Scientist: The target is the RNA polymerase sigma-70 region 2 domain-containing protein from a candidate division KSB1 bacterium.

Target sequence: MHVCKSAEFERLARDNMDALYTRAMRIARTAPQAEALVQSTFSHAYSRFDSYDYSIGFRDWLFKILEMKSLKKNGERMQRSK

Starting minibinder: SERTRHRVRVALLPTKLVIFIAQVELRRGEINPAHARRAANEQLRVADVQKEIAKDDPATVREIESLKKQLREILAALN

The two are predicted to dock like this:
């Protein structure tokens, strides 16, 4: 029987979803953009969950991923706006 | 209202997460059927509540029906 990685990740994600979304709303200009950042953050976190370092709080880990993704989006916007 | 649309959008974030994880796990052959079935059924109930809240917003209702279709496809794949 497989260990239920999805149940553990879903629990951790739900416990931190409001905080992550609130942070994403401060970065994004619109609610759909904030939602996309949240989804992208969870997708990345799930793909890396096996190497998650428990000495870092899960919320802090999500914030690092969110920050990484927002820097890419900001760079793309700055590049496009010239 | 826009406030209602926002609350519904936020309430459906867990639904989208459950769908994403299940789809990845189905592709990898790693899905736990008992958990996936419980999670998908829970999110179907959430979707029905949110559809009633958003019933006067056709675009939101269409999004919710799309999520429900994806949840039902996941459940069908587990049989």
């Amino acid at each position: 029987m497989h260990v239920c990685k999805s149940a553990e990740f879903e629990r951790l994600a739900r416990d931190n979803m409001d905080a992550l979304y609130t942070r994403a709303m401060r970065i994004a200009r619109t609610a759909p953009q904030a939602e996309a950042l949240v989804q992208s953050t969870f997708s990345h976190a799930y793909s890396r969950f096996d190497s998650y370092d428990y000495s870092i709080g899960f919320r802090d880990w999500l914030f690092k991923i969110l920050e990484m993704k927002s820097l890419k989006k900001n760079g793309e916007r700055m590049q496009r706006s010239k | 209202s826009e406030r209602t649309r926002h609350r519904v959008r936020v309430a459906l974030l867990p639904t989208k997460l459950v769908i994403f994880i299940a789809q990845v796990e189905l592709r990898r052959g790693e899905i736990n059927p008992a958990h996936a079935r419980r999670a998908a059924n829970e999110q179907l109930r959430v979707a029905d509540v949110q559809k009633e809240i958003a019933k006067d917003d056709p675009a939101t209702v269409r999004e919710i029906e799309s999520l429900k279709k994806q949840l039902r496809e996941i459940l069908a794949a587990l049989n």

Colleague: All structures and binding outcomes here are computed predictions, not measurements.

Scientist: How do the mutations V10I+E25K, in the binder's first helix, change predicted binding?

Colleague: They erode it severely, and the starting design stays. Binder Val10 rests against target Tyr21, while binder Glu25 hydrogen-bonds to target Tyr46. The variant has no reliable modelled placement. Lysine cannot accept that hydrogen bond, a plausible cause, but the bulkier isoleucine may also contribute.

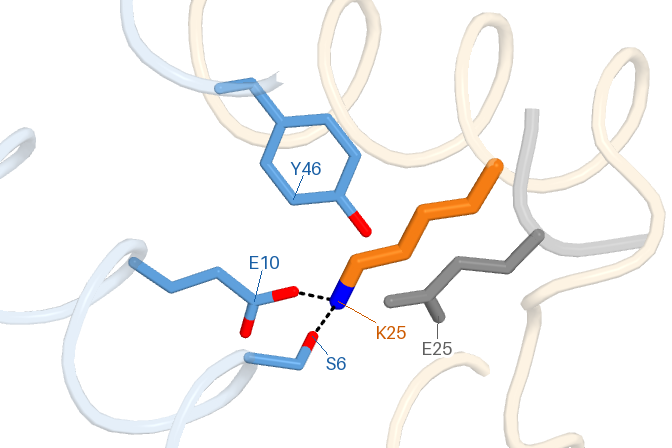
E25K near target Ser6, Glu10 and Tyr46, with the old side chain gray, the new one orange and target residues blue. Throughout, dashed lines are the polar contacts of just the one model drawn; the discussion ignores those that don't recur across predictions.

Scientist: Is I21V+V24E, in the same helix, tolerated without loss of predicted affinity?

Colleague: Yes, predicted affinity even improves, making this the running best. The smaller Val21 keeps isoleucine's contacts with target Ser6, Phe9 and Tyr46, though not Glu10. Glu24 lies against Tyr46, which valine only grazed, and binder Leu17 gains target Ala13 and Met17. The helix may seat more closely, but neither mutation can be credited alone.

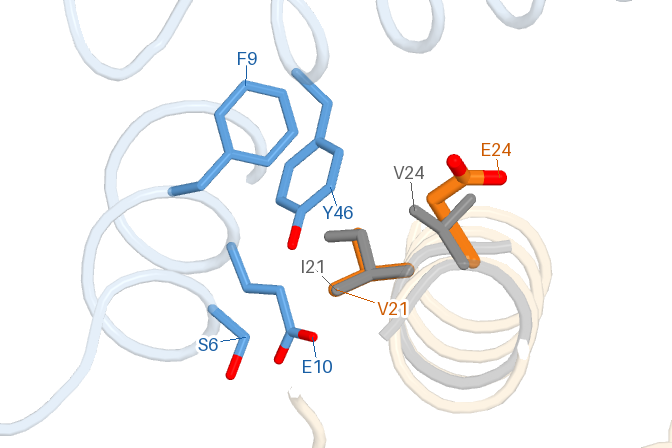
I21V+V24E beside target Ser6, Phe9, Glu10 and Tyr46.

Scientist: Does F20H weaken the modelled interaction?

Colleague: No, it is essentially unaffected, and the running best stands. Binder Phe20 touches target Ser43 and Tyr46, whereas the smaller, more polar histidine keeps only Ser43. That contact between aromatic rings appears dispensable.

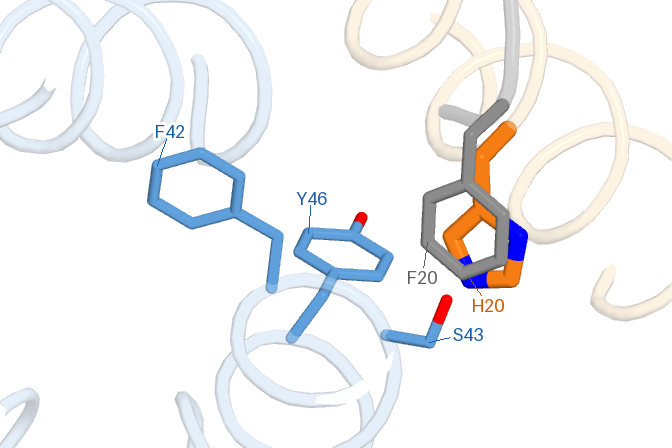
F20H with target Phe42, Ser43 and Tyr46.

Scientist: Does the L17Y+F20I variant show enhanced predicted affinity over the running best?

Colleague: No, it is predicted to be greatly diminished, with no dependable docking, so we keep neither mutation. Binder Leu17 nestles among target Phe9, Glu10, Ala13, Met17 and Phe42. Tyrosine may be too bulky and polar for this largely hydrophobic pocket, although replacing the binder's ring at position 20 with a branched side chain could matter too.

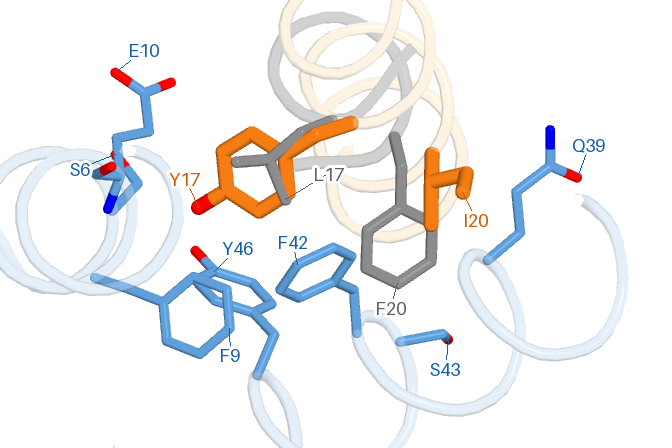
L17Y+F20I amid target Phe9, Glu10, Phe42, Ser43 and Tyr46.

Scientist: Is the binder predicted to be worse after E25D than the running best?

Colleague: No, it is predicted to bind better, and Asp25 is carried forward. Like glutamate, it touches target Tyr46 and hydrogen-bonds to it, so the contacts don't explain the gain. Perhaps the shorter side chain gives up less flexibility to make that bond.

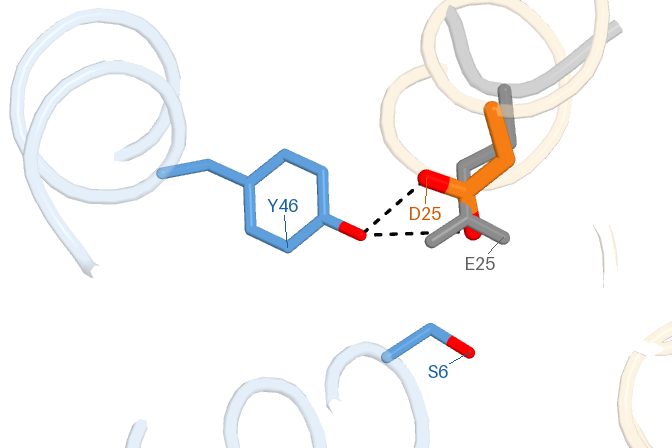
E25D next to target Ser6 and Tyr46.

Scientist: What does N32G+E42L do to predicted binding?

Colleague: It erodes it sharply, so the running best is unchanged. Binder Asn32, in a loop, loses its contact with target Cys4, and binder Glu42, in the second helix, loses its salt bridge to target Arg14. Binder His35 also leaves target Cys4 and Ser6, and a new salt bridge from binder Arg38 to target Glu10 doesn't compensate. Glycine may loosen the loop, but the two effects aren't separated.

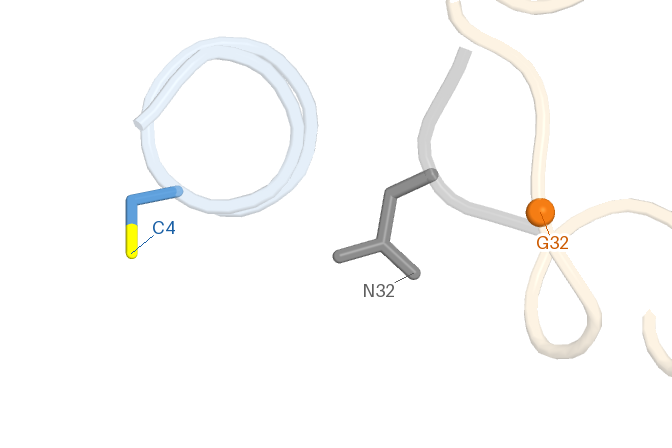
N32G near target Cys4.

Scientist: Can the binder take E24I+A39H without losing predicted affinity?

Colleague: No, much of the predicted affinity is lost, and both are set aside. Ile24 still touches target Tyr46, and His39, in the second helix, hydrogen-bonds to target Glu10, which alanine hardly reached. However, binder Phe20 loses Tyr46, and binder Glu42 loses target Arg14. Histidine's bulk or the branched isoleucine might disturb the fit; an added hydrogen bond doesn't guarantee a gain.

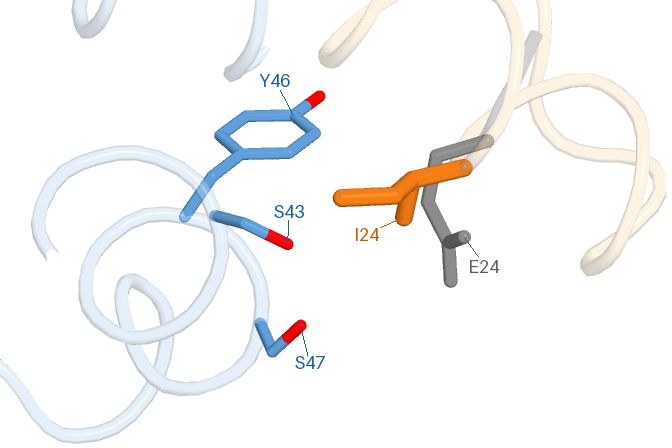
E24I alongside target Ser43, Tyr46 and Ser47.

Scientist: Does E24D+E42A weaken the predicted interaction?

Colleague: No, it is largely unaffected, and we stay with the running best. Binder Asp24 keeps the contact with target Tyr46, while Ala42 gives up the salt bridge to target Arg14. That bridge seems expendable, so its loss alone probably doesn't explain the previous two trials.

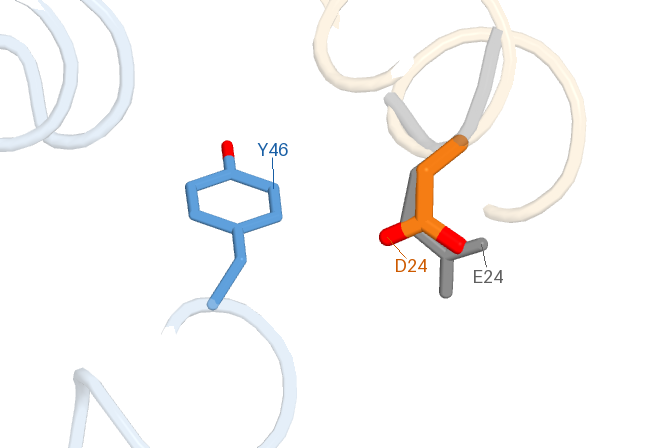
E24D beside target Tyr46.

Scientist: Does L17M+R28M enhance predicted affinity over the running best?

Colleague: No, predicted affinity is comparable, and neither is adopted. The binder's new Met17 reaches the same pocket residues as leucine, as suits a flexible hydrophobic side chain of similar size. Met28 removes the positive charge that binder Arg28 holds near target Lys5, but makes no lasting contact. Binder Leu13 gains a backbone hydrogen bond to target Gln39, while the Glu42 salt bridge disappears.

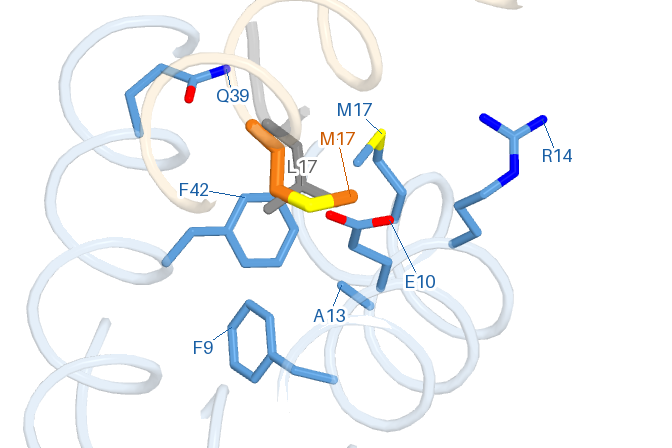
L17M among target Phe9, Glu10, Ala13, Met17 and Phe42.

Scientist: Is this a worse binder after H35R, according to the predictions?

Colleague: Yes, it is predicted to bind worse, so histidine stays. Binder His35, in the second helix, sits against target Cys4, Ser6 and Ala7 and hydrogen-bonds to Glu10. Arginine keeps Cys4 and Ala7, hydrogen-bonds to Ser6 and forms a salt bridge with Glu10. That looks attractive, but binder Asn32 loses Cys4. The compact ring may fit this corner better than a long, flexible side chain.

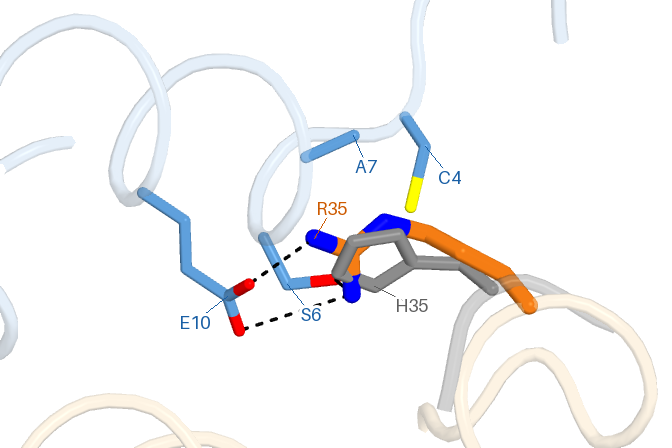
H35R with target Cys4, Ser6, Ala7 and Glu10.

Scientist: How does L17F+D25P change predicted binding?

Colleague: It erodes it drastically, leaving no trustworthy placement, and the running best holds. Phenylalanine may overfill the pocket that binder Leu17 occupies. Proline removes binder Asp25's hydrogen bond to target Tyr46 and can distort a helix. Either could be responsible.

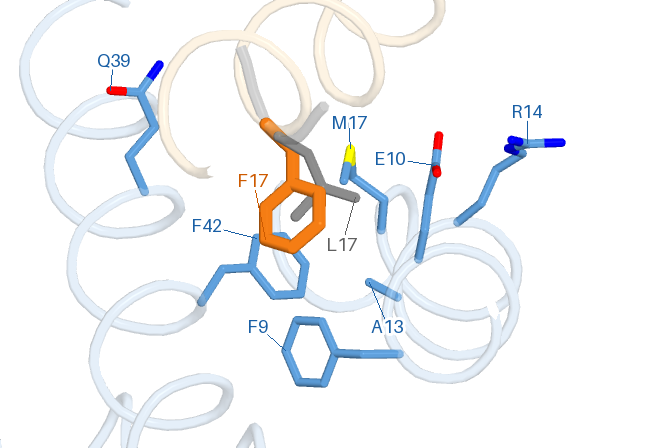
L17F surrounded by target Phe9, Glu10, Ala13, Met17 and Phe42.

Scientist: Is K16H tolerated without a drop in predicted affinity?

Colleague: Yes, predicted affinity is about unchanged, so Lys16 remains. This first-helix lysine touches target Gln39 and forms a salt bridge with target Glu35; histidine keeps only Gln39. Binder Glu63 also no longer sits near the like-charged Glu35, which might offset the lost bridge.

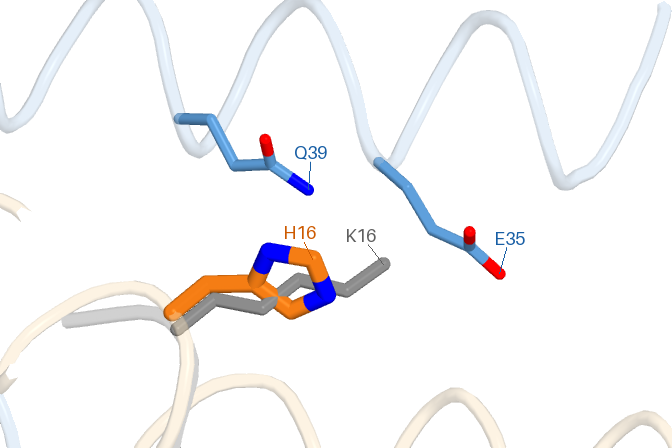
K16H near target Glu35 and Gln39.

Scientist: Does R28N weaken the interaction in the model?

Colleague: No, the modelled interaction is much the same, and we retain Arg28. Asparagine removes the like-charge pairing with target Lys5 without settling against the target. As with methionine there, no benefit emerges, suggesting the repulsion costs little.

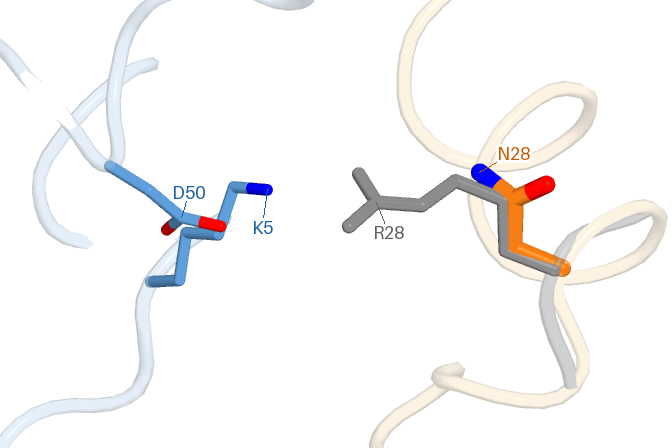
R28N with target Lys5 and Asp50.

Scientist: Does L13Y+L17A show higher predicted affinity than the running best?

Colleague: No, it is predicted to be far lower, and both leucines stay. Binder Leu13 lies against target Met17, Tyr21 and Glu35; tyrosine leaves Tyr21 and reaches Val38 and Phe42. Ala17 only brushes Phe42, largely vacating the pocket. The binder shifts, its Val10 losing target Tyr21 and its Asn32 losing target Cys4. The lost hydrophobic filling is a likely cause, though tyrosine's bulk may share the blame.

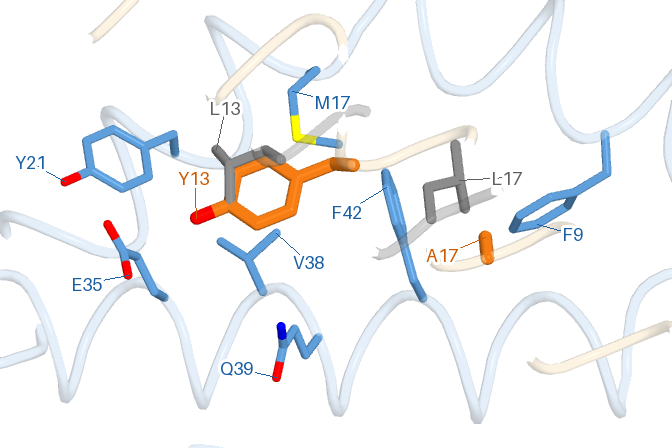
L13Y+L17A against target Phe9, Met17, Tyr21, Val38 and Phe42.

Scientist: Is the binder expected to be worse after P14N+F20H?

Colleague: No, it is predicted to bind better and becomes the running best. Binder Asn14 keeps proline's contact with target Met17 and adds target Arg14. His20 trades Tyr46 for Phe42 and hydrogen-bonds to Ser43. Binder His6 gains a hydrogen bond to target Asp18, and binder Arg9 and Val10 gain target Tyr21 and Met17, respectively, although the Lys16 and Glu42 salt bridges go. F20H alone made little difference earlier, so removing a proline from the helix may help, by itself or together with histidine.

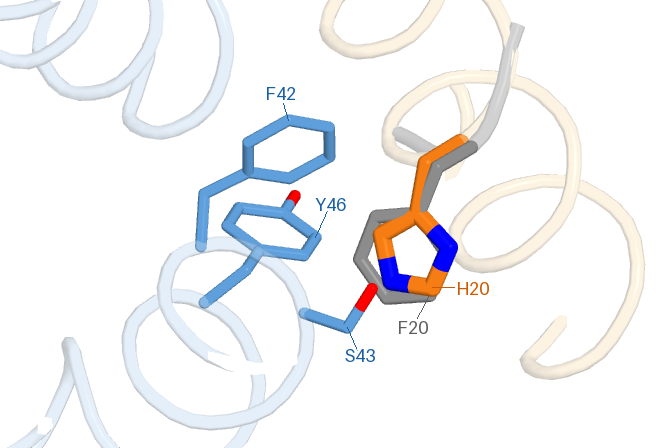
F20H beside target Phe42, Ser43 and Tyr46.

Scientist: How does N14Q+N32R alter predicted binding?

Colleague: It leaves it about as it is, so both asparagines remain. Binder Gln14 keeps target Arg14 and Met17 and adds hydrogen bonds to the target backbone at Glu10 and Arg14. Arg32 still touches target Cys4. Meanwhile, binder His20 loses target Phe42, and binder Asp25 loses a hydrogen bond that it makes to target Ser6 in the running best. Gains and losses may cancel.

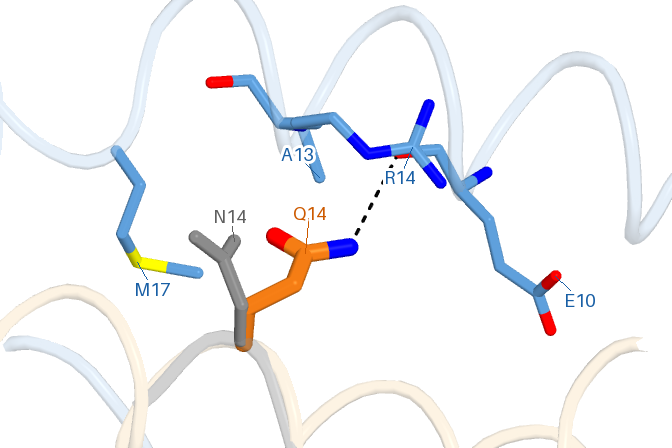
N14Q near target Glu10, Ala13, Arg14 and Met17.

Scientist: Is N32Y tolerated without loss of predicted affinity?

Colleague: Yes, with predicted affinity essentially unchanged, so the running best stands. Tyrosine touches target Cys4, as asparagine and arginine do. This binder loop position seems to accept quite different side chains, with no evident reward for size.

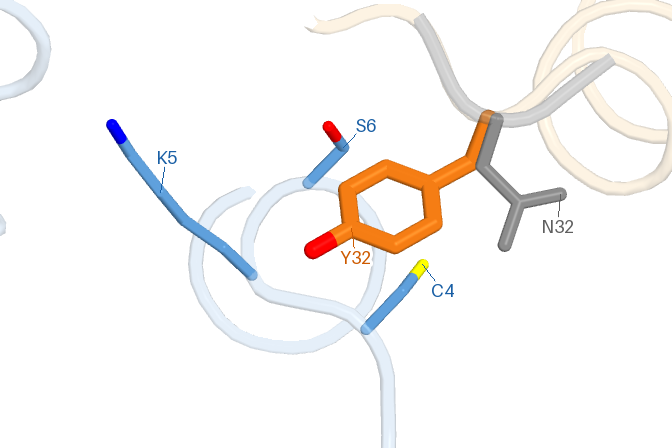
N32Y next to target Cys4, Lys5 and Ser6.

Scientist: Which design is best overall?

Colleague: The one carrying P14N+F20H+I21V+V24E+E25D. It is predicted to bind far better than the starting design, with a confidently modelled interface.

Final sequence: SERTRHRVRVALLNTKLVIHVAQEDLRRGEINPAHARRAANEQLRVADVQKEIAKDDPATVREIESLKKQLREILAALN

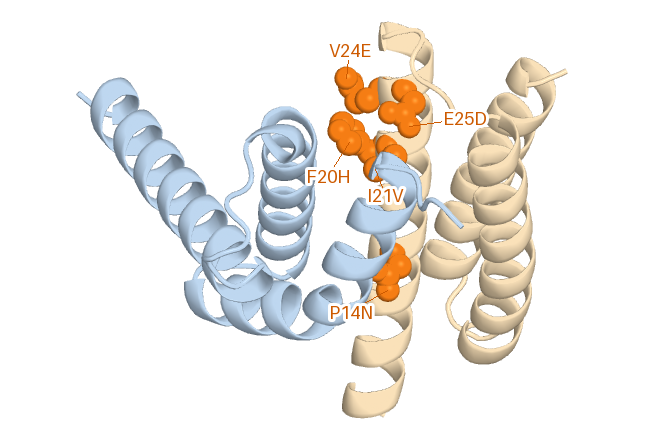
The whole final complex, with the target pale blue, the binder pale orange and side chains that differ from the start as orange spheres.

Scientist: What does this target want from a binder?

Colleague: The predictions favor a helix laying medium-sized hydrophobic side chains along the target's helices. Binder position 17 suits leucine or methionine in the pocket around target Phe9, Ala13, Met17 and Phe42. Binder Val10 and Leu13 cover target Met17 and Tyr21, while Val21 meets target Phe9 and Tyr46.

Around that core, they favor aspartate at binder position 25 to hydrogen-bond with target Tyr46 and Ser6, an acidic side chain at 24, and histidine at 35 facing target Glu10. An amide at 14 is favored alongside histidine at 20, which bonds to target Ser43. Binder position 28 and the salt bridges from 16 and 42 appear to matter little.

They disfavor arginine at 35. Aromatic rings or alanine at 17, lysine or proline at 25, and glycine at 32 are also best avoided, though each appears only with another mutation. Overall, the predictions favor a close fit over extra salt bridges or hydrogen bonds.